Mutating a nanobody against ribosomal protein bS16

Our target is the bacterial small ribosomal subunit protein bS16: MAVRIRLARFGAKKKPFYRVVVAESFFPRDGRFLDVVGTYDPRDKEKGLNLNLESIHQWVNRGAELTDTVRRIVKKAETSVRAEQ

Our starting nanobody, numbered sequentially like the target, is: QVQLQESGGGLVQAGGSLRLSCAASGRISSINLMGWYRQAPGKERELVATIMRGGSTNYADSVRGRFTIARDNAKNTVYLQMNSLNPEDTAVYYCNAVIRLVGERAYEDYWGQGTQVTVSS

The predicted pose of the binder on its target:
Amino acid sequence: MAVRIRLARFGAKKKPFYRVVVAESFFPRDGRFLDVVGTYDPRDKEKGLNLNLESIHQWVNRGAELTDTVRRIVKKAETSVRAEQ
Amino acid sequence: QVQLQESGGGLVQAGGSLRLSCAASGRISSINLMGWYRQAPGKERELVATIMRGGSTNYADSVRGRFTIARDNAKNTVYLQMNSLNPEDTAVYYCNAVIRLVGERAYEDYWGQGTQVTVSS
């Protein structure tokens, strides 16, 4: 059974806001999910991305696949953490 | 079963403050994300603030600096401190919590009934 880490939309049409969720691939997109591992507000370029990278890595180690969009934001978050060390 | 009990809404003059509370009760195994959303008449429900289990917060631009979200994990309660209120803040405020029940492996969204906040000019 496939597990994916994907965005789930929760904001208004003109004010998008996303959760980063872990879900089985057959779950309805607005239904149940296995975990919430972050939030993403694309309108806030500086503080809009909040990821629990440790939790994401643990899910990936257990076989979860990232969607393309999630892969990109995870890479962005990992680059920011590395730059600040 | 889970219930979200909201409190703290009401009528307040512009410039005033209110504190909303929302307590989750029931057969709860874990609560992940908690938050507040609001809906004014004729508008879509919009995000106000969220807080993750680890304490990370996010705010809508329209409330940043004026509203503060906090949670008390021992009481399964989320709070919204609303300062410097203006008439545009008038709405029904809904508590949201992402909850996994005892015996379940998945989280689901739960919503409160809503509490009216009215800011008079």

Every structure and outcome here is a computer prediction, not a laboratory measurement.

The first trial is N58K/Y107R. In comparison to the reference, our best design so far, this binder shows a loss of predicted affinity. In CDR2, the lysine replaces glancing contacts with salt bridges to the target's D41 and D44. In CDR3, the arginine keeps the tyrosine's backbone hydrogen bond to target F33 and pairs with D35. Evidently, new charge pairs don't guarantee a better design.

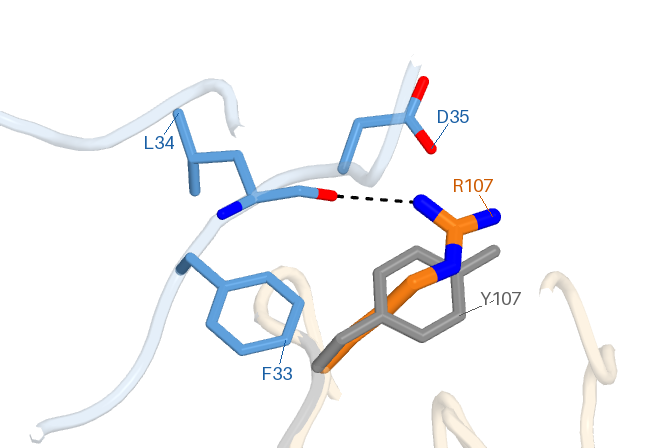
Y107R beside target F33, L34 and D35, with the old side chain gray, the new one orange and target residues blue. Each close-up shows one of several predicted models, with close polar atoms joined by dashes; the text counts only contacts that most of the models share.

Next, E108Q/D109S is likely a setback. These CDR3 acids form salt bridges, E108 with target R32 and D109 with target R19. Their neutral replacements still touch the target but lose both bridges, which plausibly explains the decline, though we can't divide the blame.

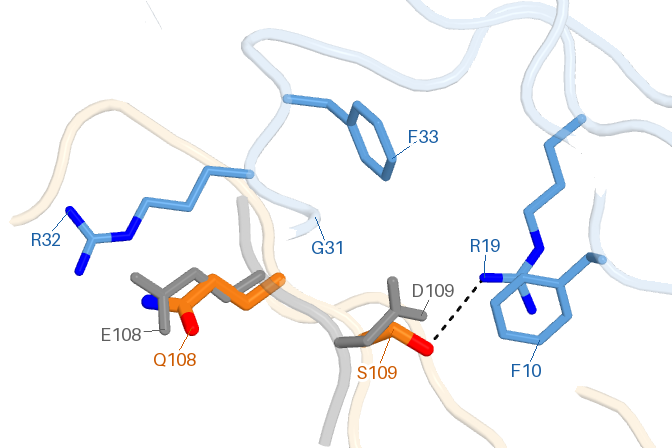
E108Q/D109S with target F10, R19, R32 and F33.

Now we go to CDR1 for L33M. Honestly, this mutant looks like a wash in the prediction. Leucine rests against the target's R19 and T39, and methionine keeps only R19, while binder M52 shifts from target V37 and G38 to V36. One greasy side chain seems to serve about as well as the other here.

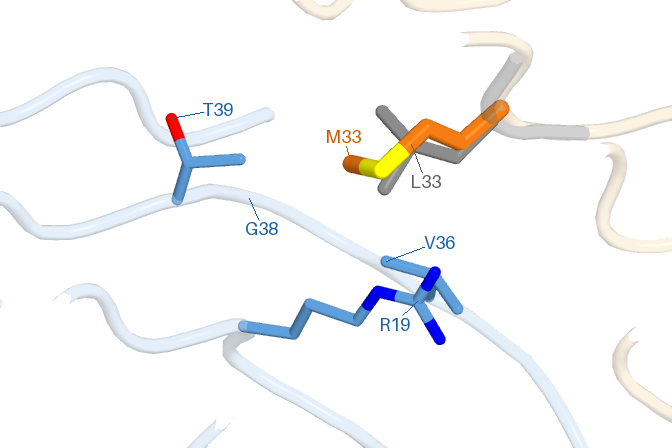
L33M with target R19, V36, G38 and T39.

Then comes Y107R by itself, and compared with the reference, modelled affinity drops. The tyrosine lies across target F33, L34 and D35. Arginine keeps the backbone bond to F33, adds a hydrogen bond to the L34 backbone and bridges to D35. The contacts don't explain the loss, but we learn that this mutation hurts without N58K.

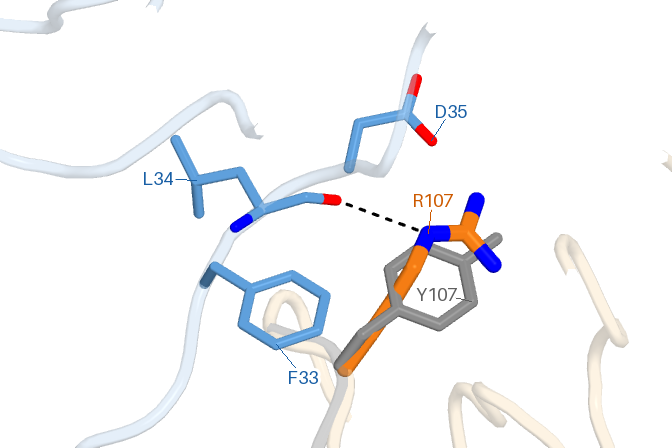
Y107R with target F33, L34 and D35.

Y107D/D109E is likely a major setback. The binder can no longer be placed reliably, so we have no new contacts to read. An aspartate where the tyrosine touched target D35 could repel that acid, and the longer glutamate might disturb the pairing with target R19.

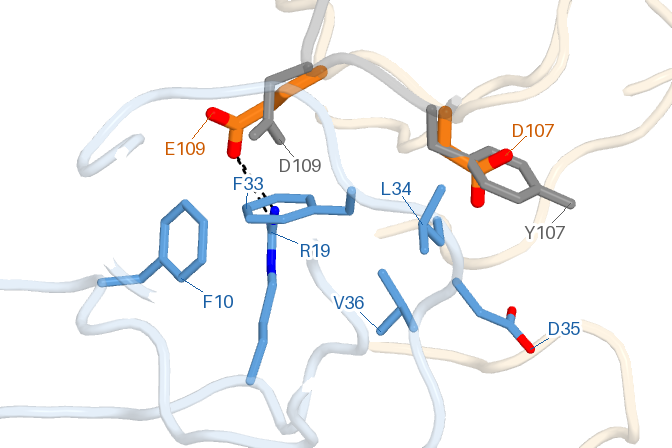
Y107D/D109E with target F10, R19, F33, L34 and D35.

Back in CDR2, the S56G/Y59E mutant looks like a wash, as modelled. Glycine gives up the serine's hydrogen bond to target N50, and glutamate loses the tyrosine's faint touch on target D41. Neither contact appears essential at this stage.

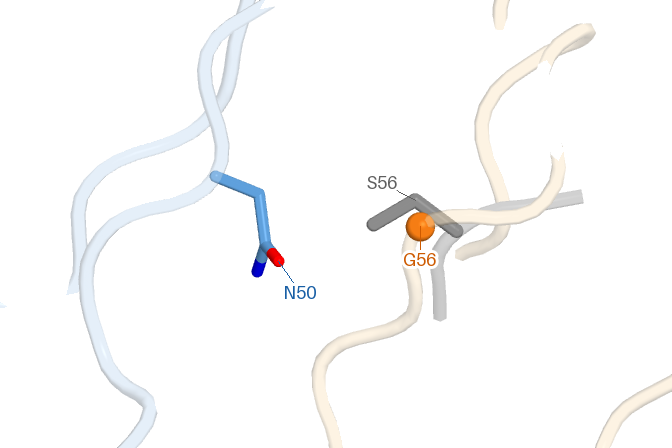
S56G with target N50.

With N32H/Y107D, the binder shows a steep loss of predicted affinity against the reference. The asparagine in CDR1 normally hydrogen bonds to target D35 and the backbone of V36, whereas the mutant has no trustworthy docked position. Histidine may not reproduce those bonds, but Y107D was also in the last collapse and is just as suspect.

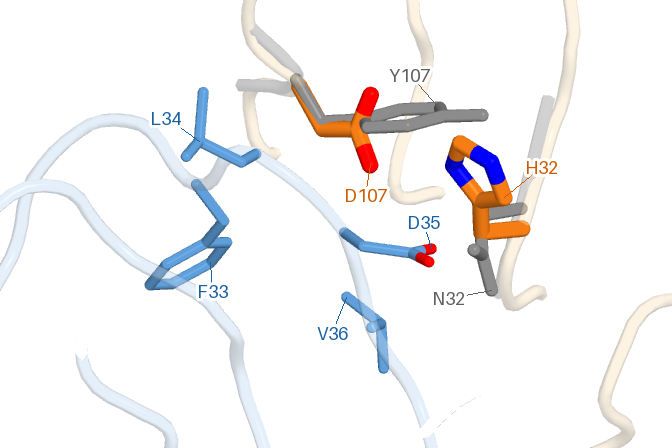
N32H/Y107D with target F33, L34, D35 and V36.

T50D/M52F, both in CDR2, is likely a wash. Aspartate only grazes target F17, where threonine sat snugly, and phenylalanine covers target V36, G38 and T39 in place of methionine's V37 and G38. Binder N58 gains hydrogen bonds while binder N32 and L33 lose some packing, so the changes may cancel.

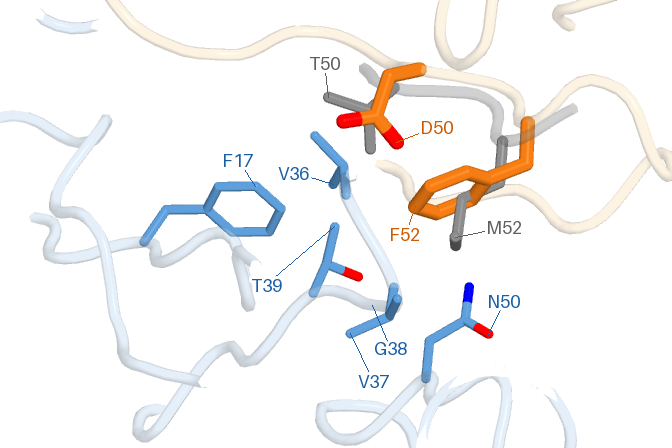
T50D/M52F with target F17, V36, V37, G38 and T39.

Now take A106E, in CDR3. Honestly, the prediction looks like an improvement. Alanine touches the target's R32, and the longer glutamate reaches F33 as well. No salt bridge appears, so I infer a benefit from the added surface, perhaps helped by an acid lying near arginine. We carry A106E forward in the reference.

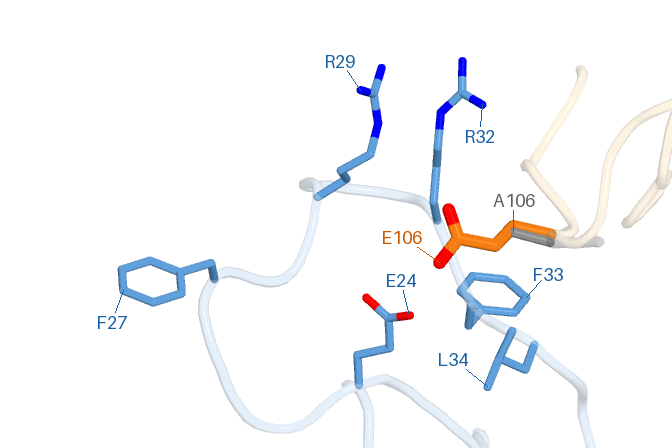
A106E with target F27, R29, R32 and F33.

In comparison to that new reference, Y107H/D109F shows a large loss of computed affinity. No dependable complex emerges. Phenylalanine cannot replace the aspartate's salt bridge to target R19, and histidine offers a smaller ring to target L34 and D35. Either could matter.

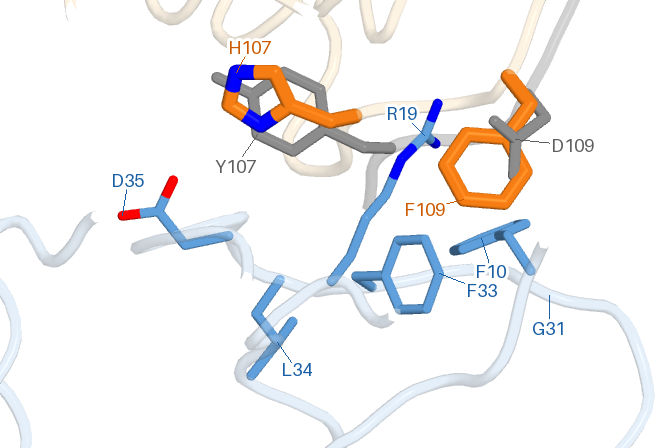
Y107H/D109F with target F10, R19, F33, L34 and D35.

N32Y/N58R is likely a severe setback. Two small amides become bulky residues, and again the binder's placement is uncertain. Since N58 only brushes the target, while N32 hydrogen bonds to target D35 and V36, I suspect the tyrosine, although crowding by the arginine is possible too.

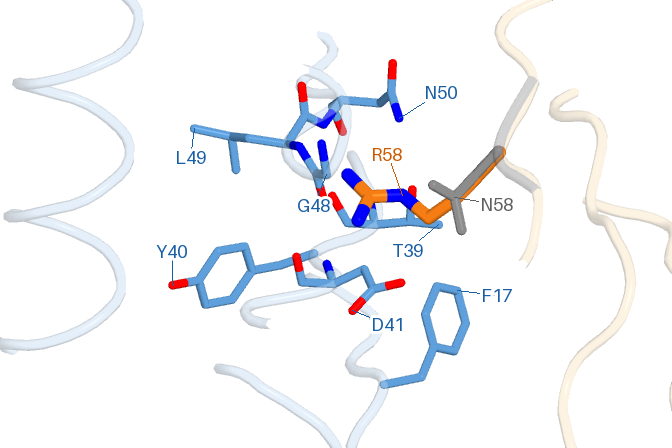
N58R laid onto the earlier design's pose, with target F17, T39, D41 and N50.

The Y107S mutant looks like a step backward in the model. Serine keeps the backbone bond to target F33 and gains a bond to the L34 backbone, but gives up the ring's packing against L34 and D35. Binder N32 also loses its bond to target V36, and binder E106 leaves target F33. In this setting, the small residue apparently gives away more than it earns.

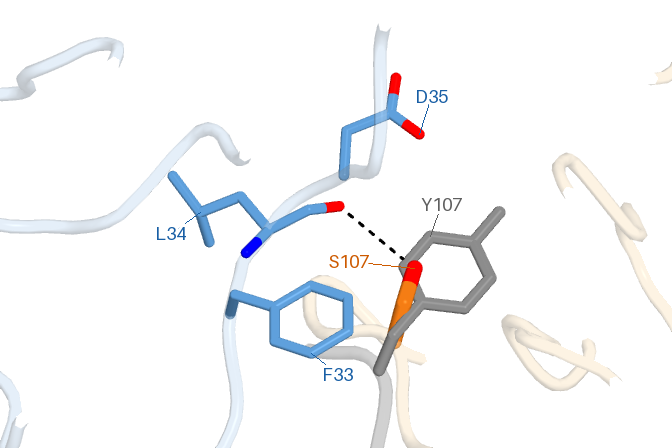
Y107S with target F33, L34 and D35.

Measured against the reference by prediction, the binder carrying N58Y/E108Q shows a gain in affinity. Where asparagine barely reached, tyrosine settles against target F17, D41, D44, K47 and G48, hydrogen bonding to both aspartates. A ring with a hydroxyl suits such a mixed aromatic and polar patch. Glutamine swaps the salt bridge with target R32 for a hydrogen bond, and binder E106 pairs with target R29. The tyrosine is the tempting explanation, but it isn't tested alone. Both mutations join the reference.

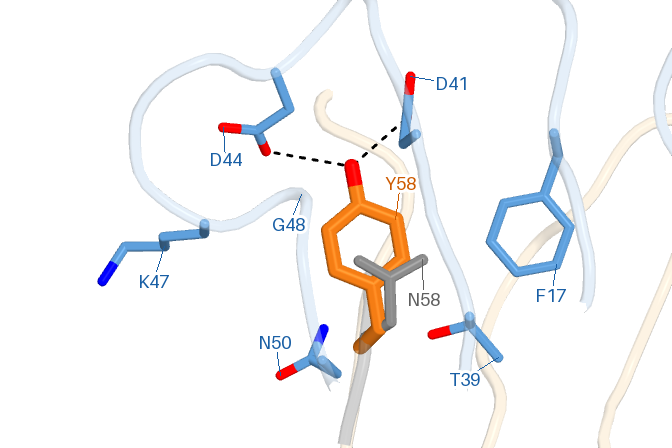
N58Y with target F17, D41, D44, K47 and G48.

L33M/Y107S is likely an improvement. Methionine holds on to the target's R19 and T39 and adds V36. Serine now bonds backbone to backbone with both target F33 and L34, much as neighboring strands do. Binder N32 gains hydrogen bonds to target N52 and S55, while the binder's framework residues E44 and E46 let go of target A12, K13 and K15. That suggests the whole nanobody shifts a little.

Remember that, singly and on earlier references, L33M was neutral and Y107S lost ground. So the benefit seems to depend on their combination, on the mutations accepted since, or on both. We keep the pair.

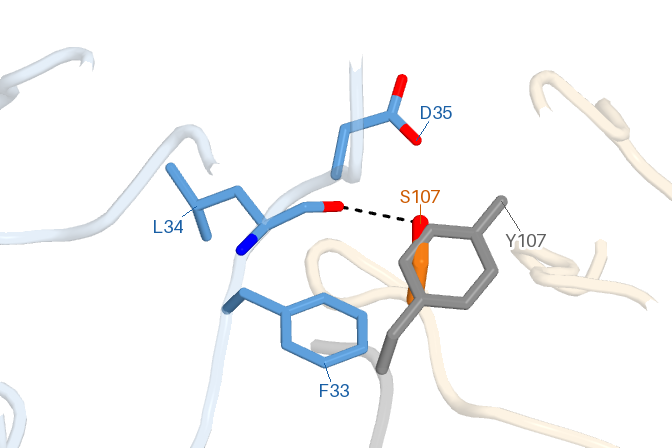
Y107S with target F33, L34 and D35.

Returning to CDR2, the M52A/R53T mutant looks like a big step backward in the prediction. By now the methionine spreads over target V37, G38, N50, L51 and N52, whereas the arginine only skims N52. Neither replacement keeps a steady contact, and binder N32 loses target N52 and S55. Phenylalanine was tolerated at binder position 52 earlier, so lost bulk is a reasonable guess.

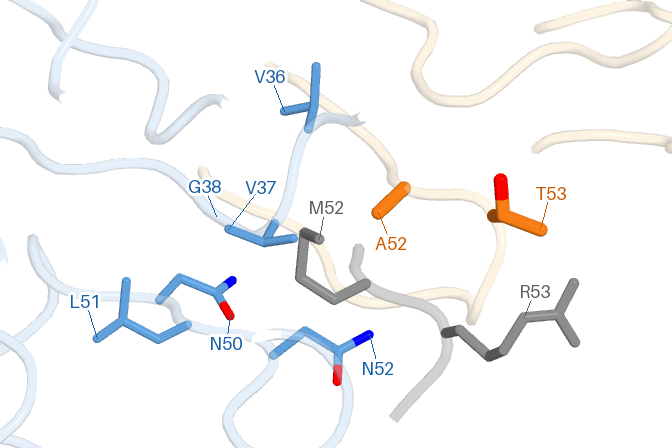
M52A/R53T with target V37, G38, N50, L51 and N52.

Relative to the reference, M33F/S107Y shows a large fall in expected affinity. Phenylalanine misses target V36, and the restored tyrosine regains its packing but loses the bonds to the target's L34 backbone. Binder N32 again parts from target N52 and S55, and the framework returns to target A12 and K15. The two rings seem to push the binder toward its older seating.

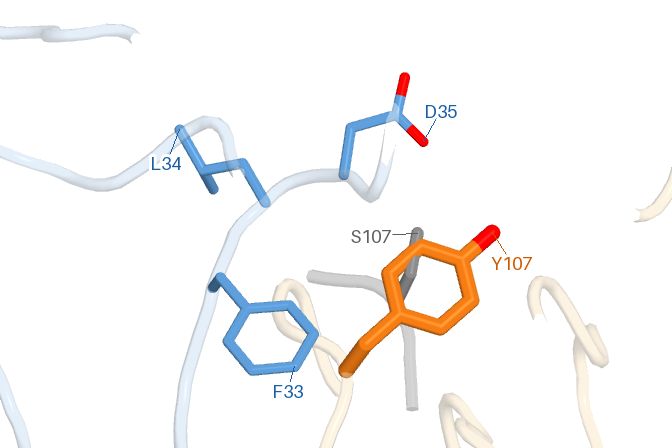
S107Y with target F33, L34 and D35.

R53S/E106V is likely a major setback. Serine grazes target N52 just as arginine did. Valine touches target F27 and F33, but it cannot keep the salt bridge that glutamate now makes with target R32, and binder N32 loses the same partners again. The missing charge pair is a plausible cause, though both trials that remove binder R53 go badly, so I can't dismiss that residue.

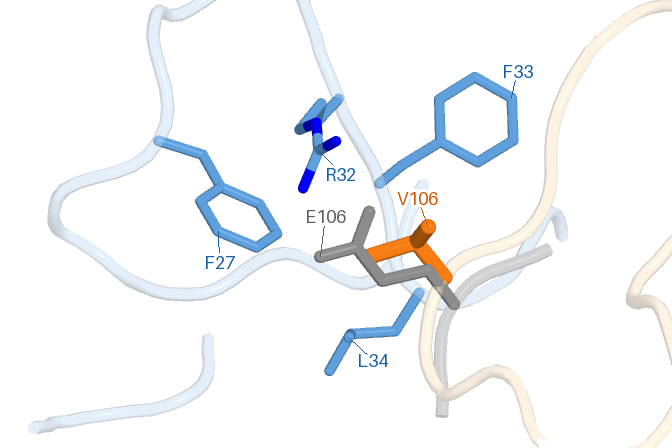
E106V with target F27, R32, F33 and L34.

Then we have S107Q/D109E, and honestly, the model makes it look like a long step backward. Glutamate preserves the salt bridge to target R19 and adds contact with F10. Glutamine still hydrogen bonds to target L34, but the backbone pairing there goes. Once more, binder N32 leaves target N52 and S55 and the old framework contacts return. Keeping the charge is apparently not enough when both side chains grow.

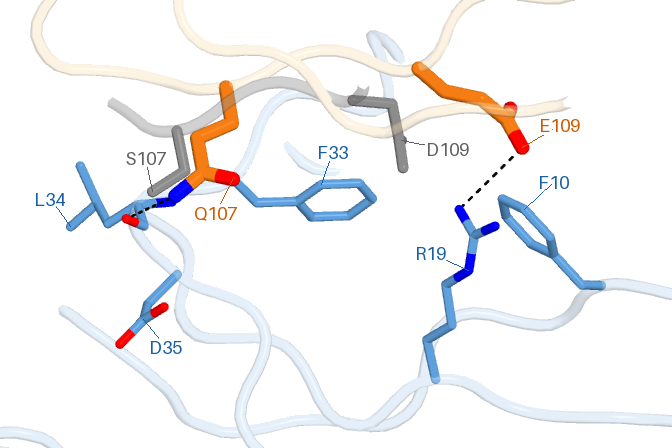
S107Q/D109E with target F10, R19, F33, L34 and D35.

With S107A/D109M, predicted affinity falls far below that of the reference. The binder finds no convincing position. Alanine lacks the serine's hydroxyl, which may be what bonds to the target's L34 backbone, and methionine has no charge to offer target R19. Their separate costs are unknown.

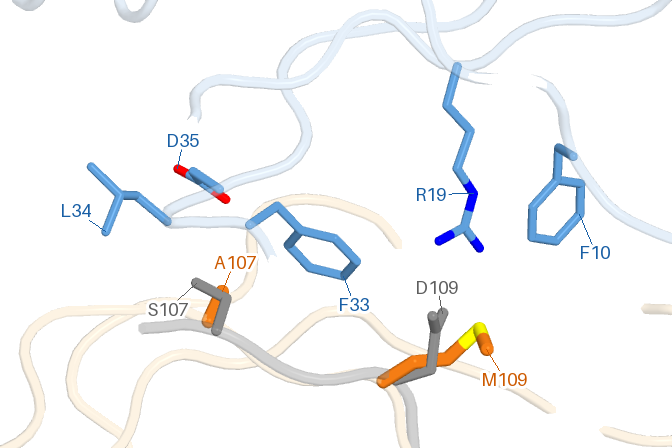
S107A/D109M laid onto the earlier design's pose, with target F10, R19, F33, L34 and D35.

That leaves L33M/N58Y/A106E/Y107S/E108Q as the best design overall, predicted to be far better than the start and to have a confidently modelled interface.

Its sequence is: QVQLQESGGGLVQAGGSLRLSCAASGRISSINMMGWYRQAPGKERELVATIMRGGSTYYADSVRGRFTIARDNAKNTVYLQMNSLNPEDTAVYYCNAVIRLVGERESQDYWGQGTQVTVSS

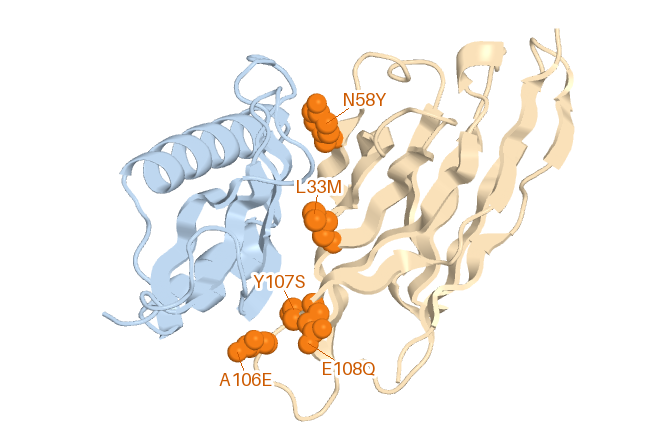
The whole final complex, with the target pale blue, the binder pale orange and the side chains that differ from the start as orange spheres.

So what does this target want? In CDR3, the predictions favor acids facing its arginines: glutamate at binder position 106, near R32, and aspartate at 109, paired with R19. Position 108 can be a neutral glutamine. At 107 they favor backbone pairing with target F33 and L34, through a small serine in the final setting, although tyrosine does better in an earlier one.

In CDR1 and CDR2, they favor asparagine at binder position 32, bonding to target D35, V36, N52 and S55, and flexible methionines at 33 and 52 to cover the target's strand from V36 to T39. At binder position 58, they favor tyrosine against target F17 and D41.

The predictions argue against arginine or aspartate at binder position 107, rings at 32, stripping down 52 and 53, and replacing the acid at 106 or 109. Most of those warnings come from paired mutations, so hold them loosely at any one position. Above all, judge a side chain in its current setting, because the same mutation can be part of a gain on one design and a loss on another.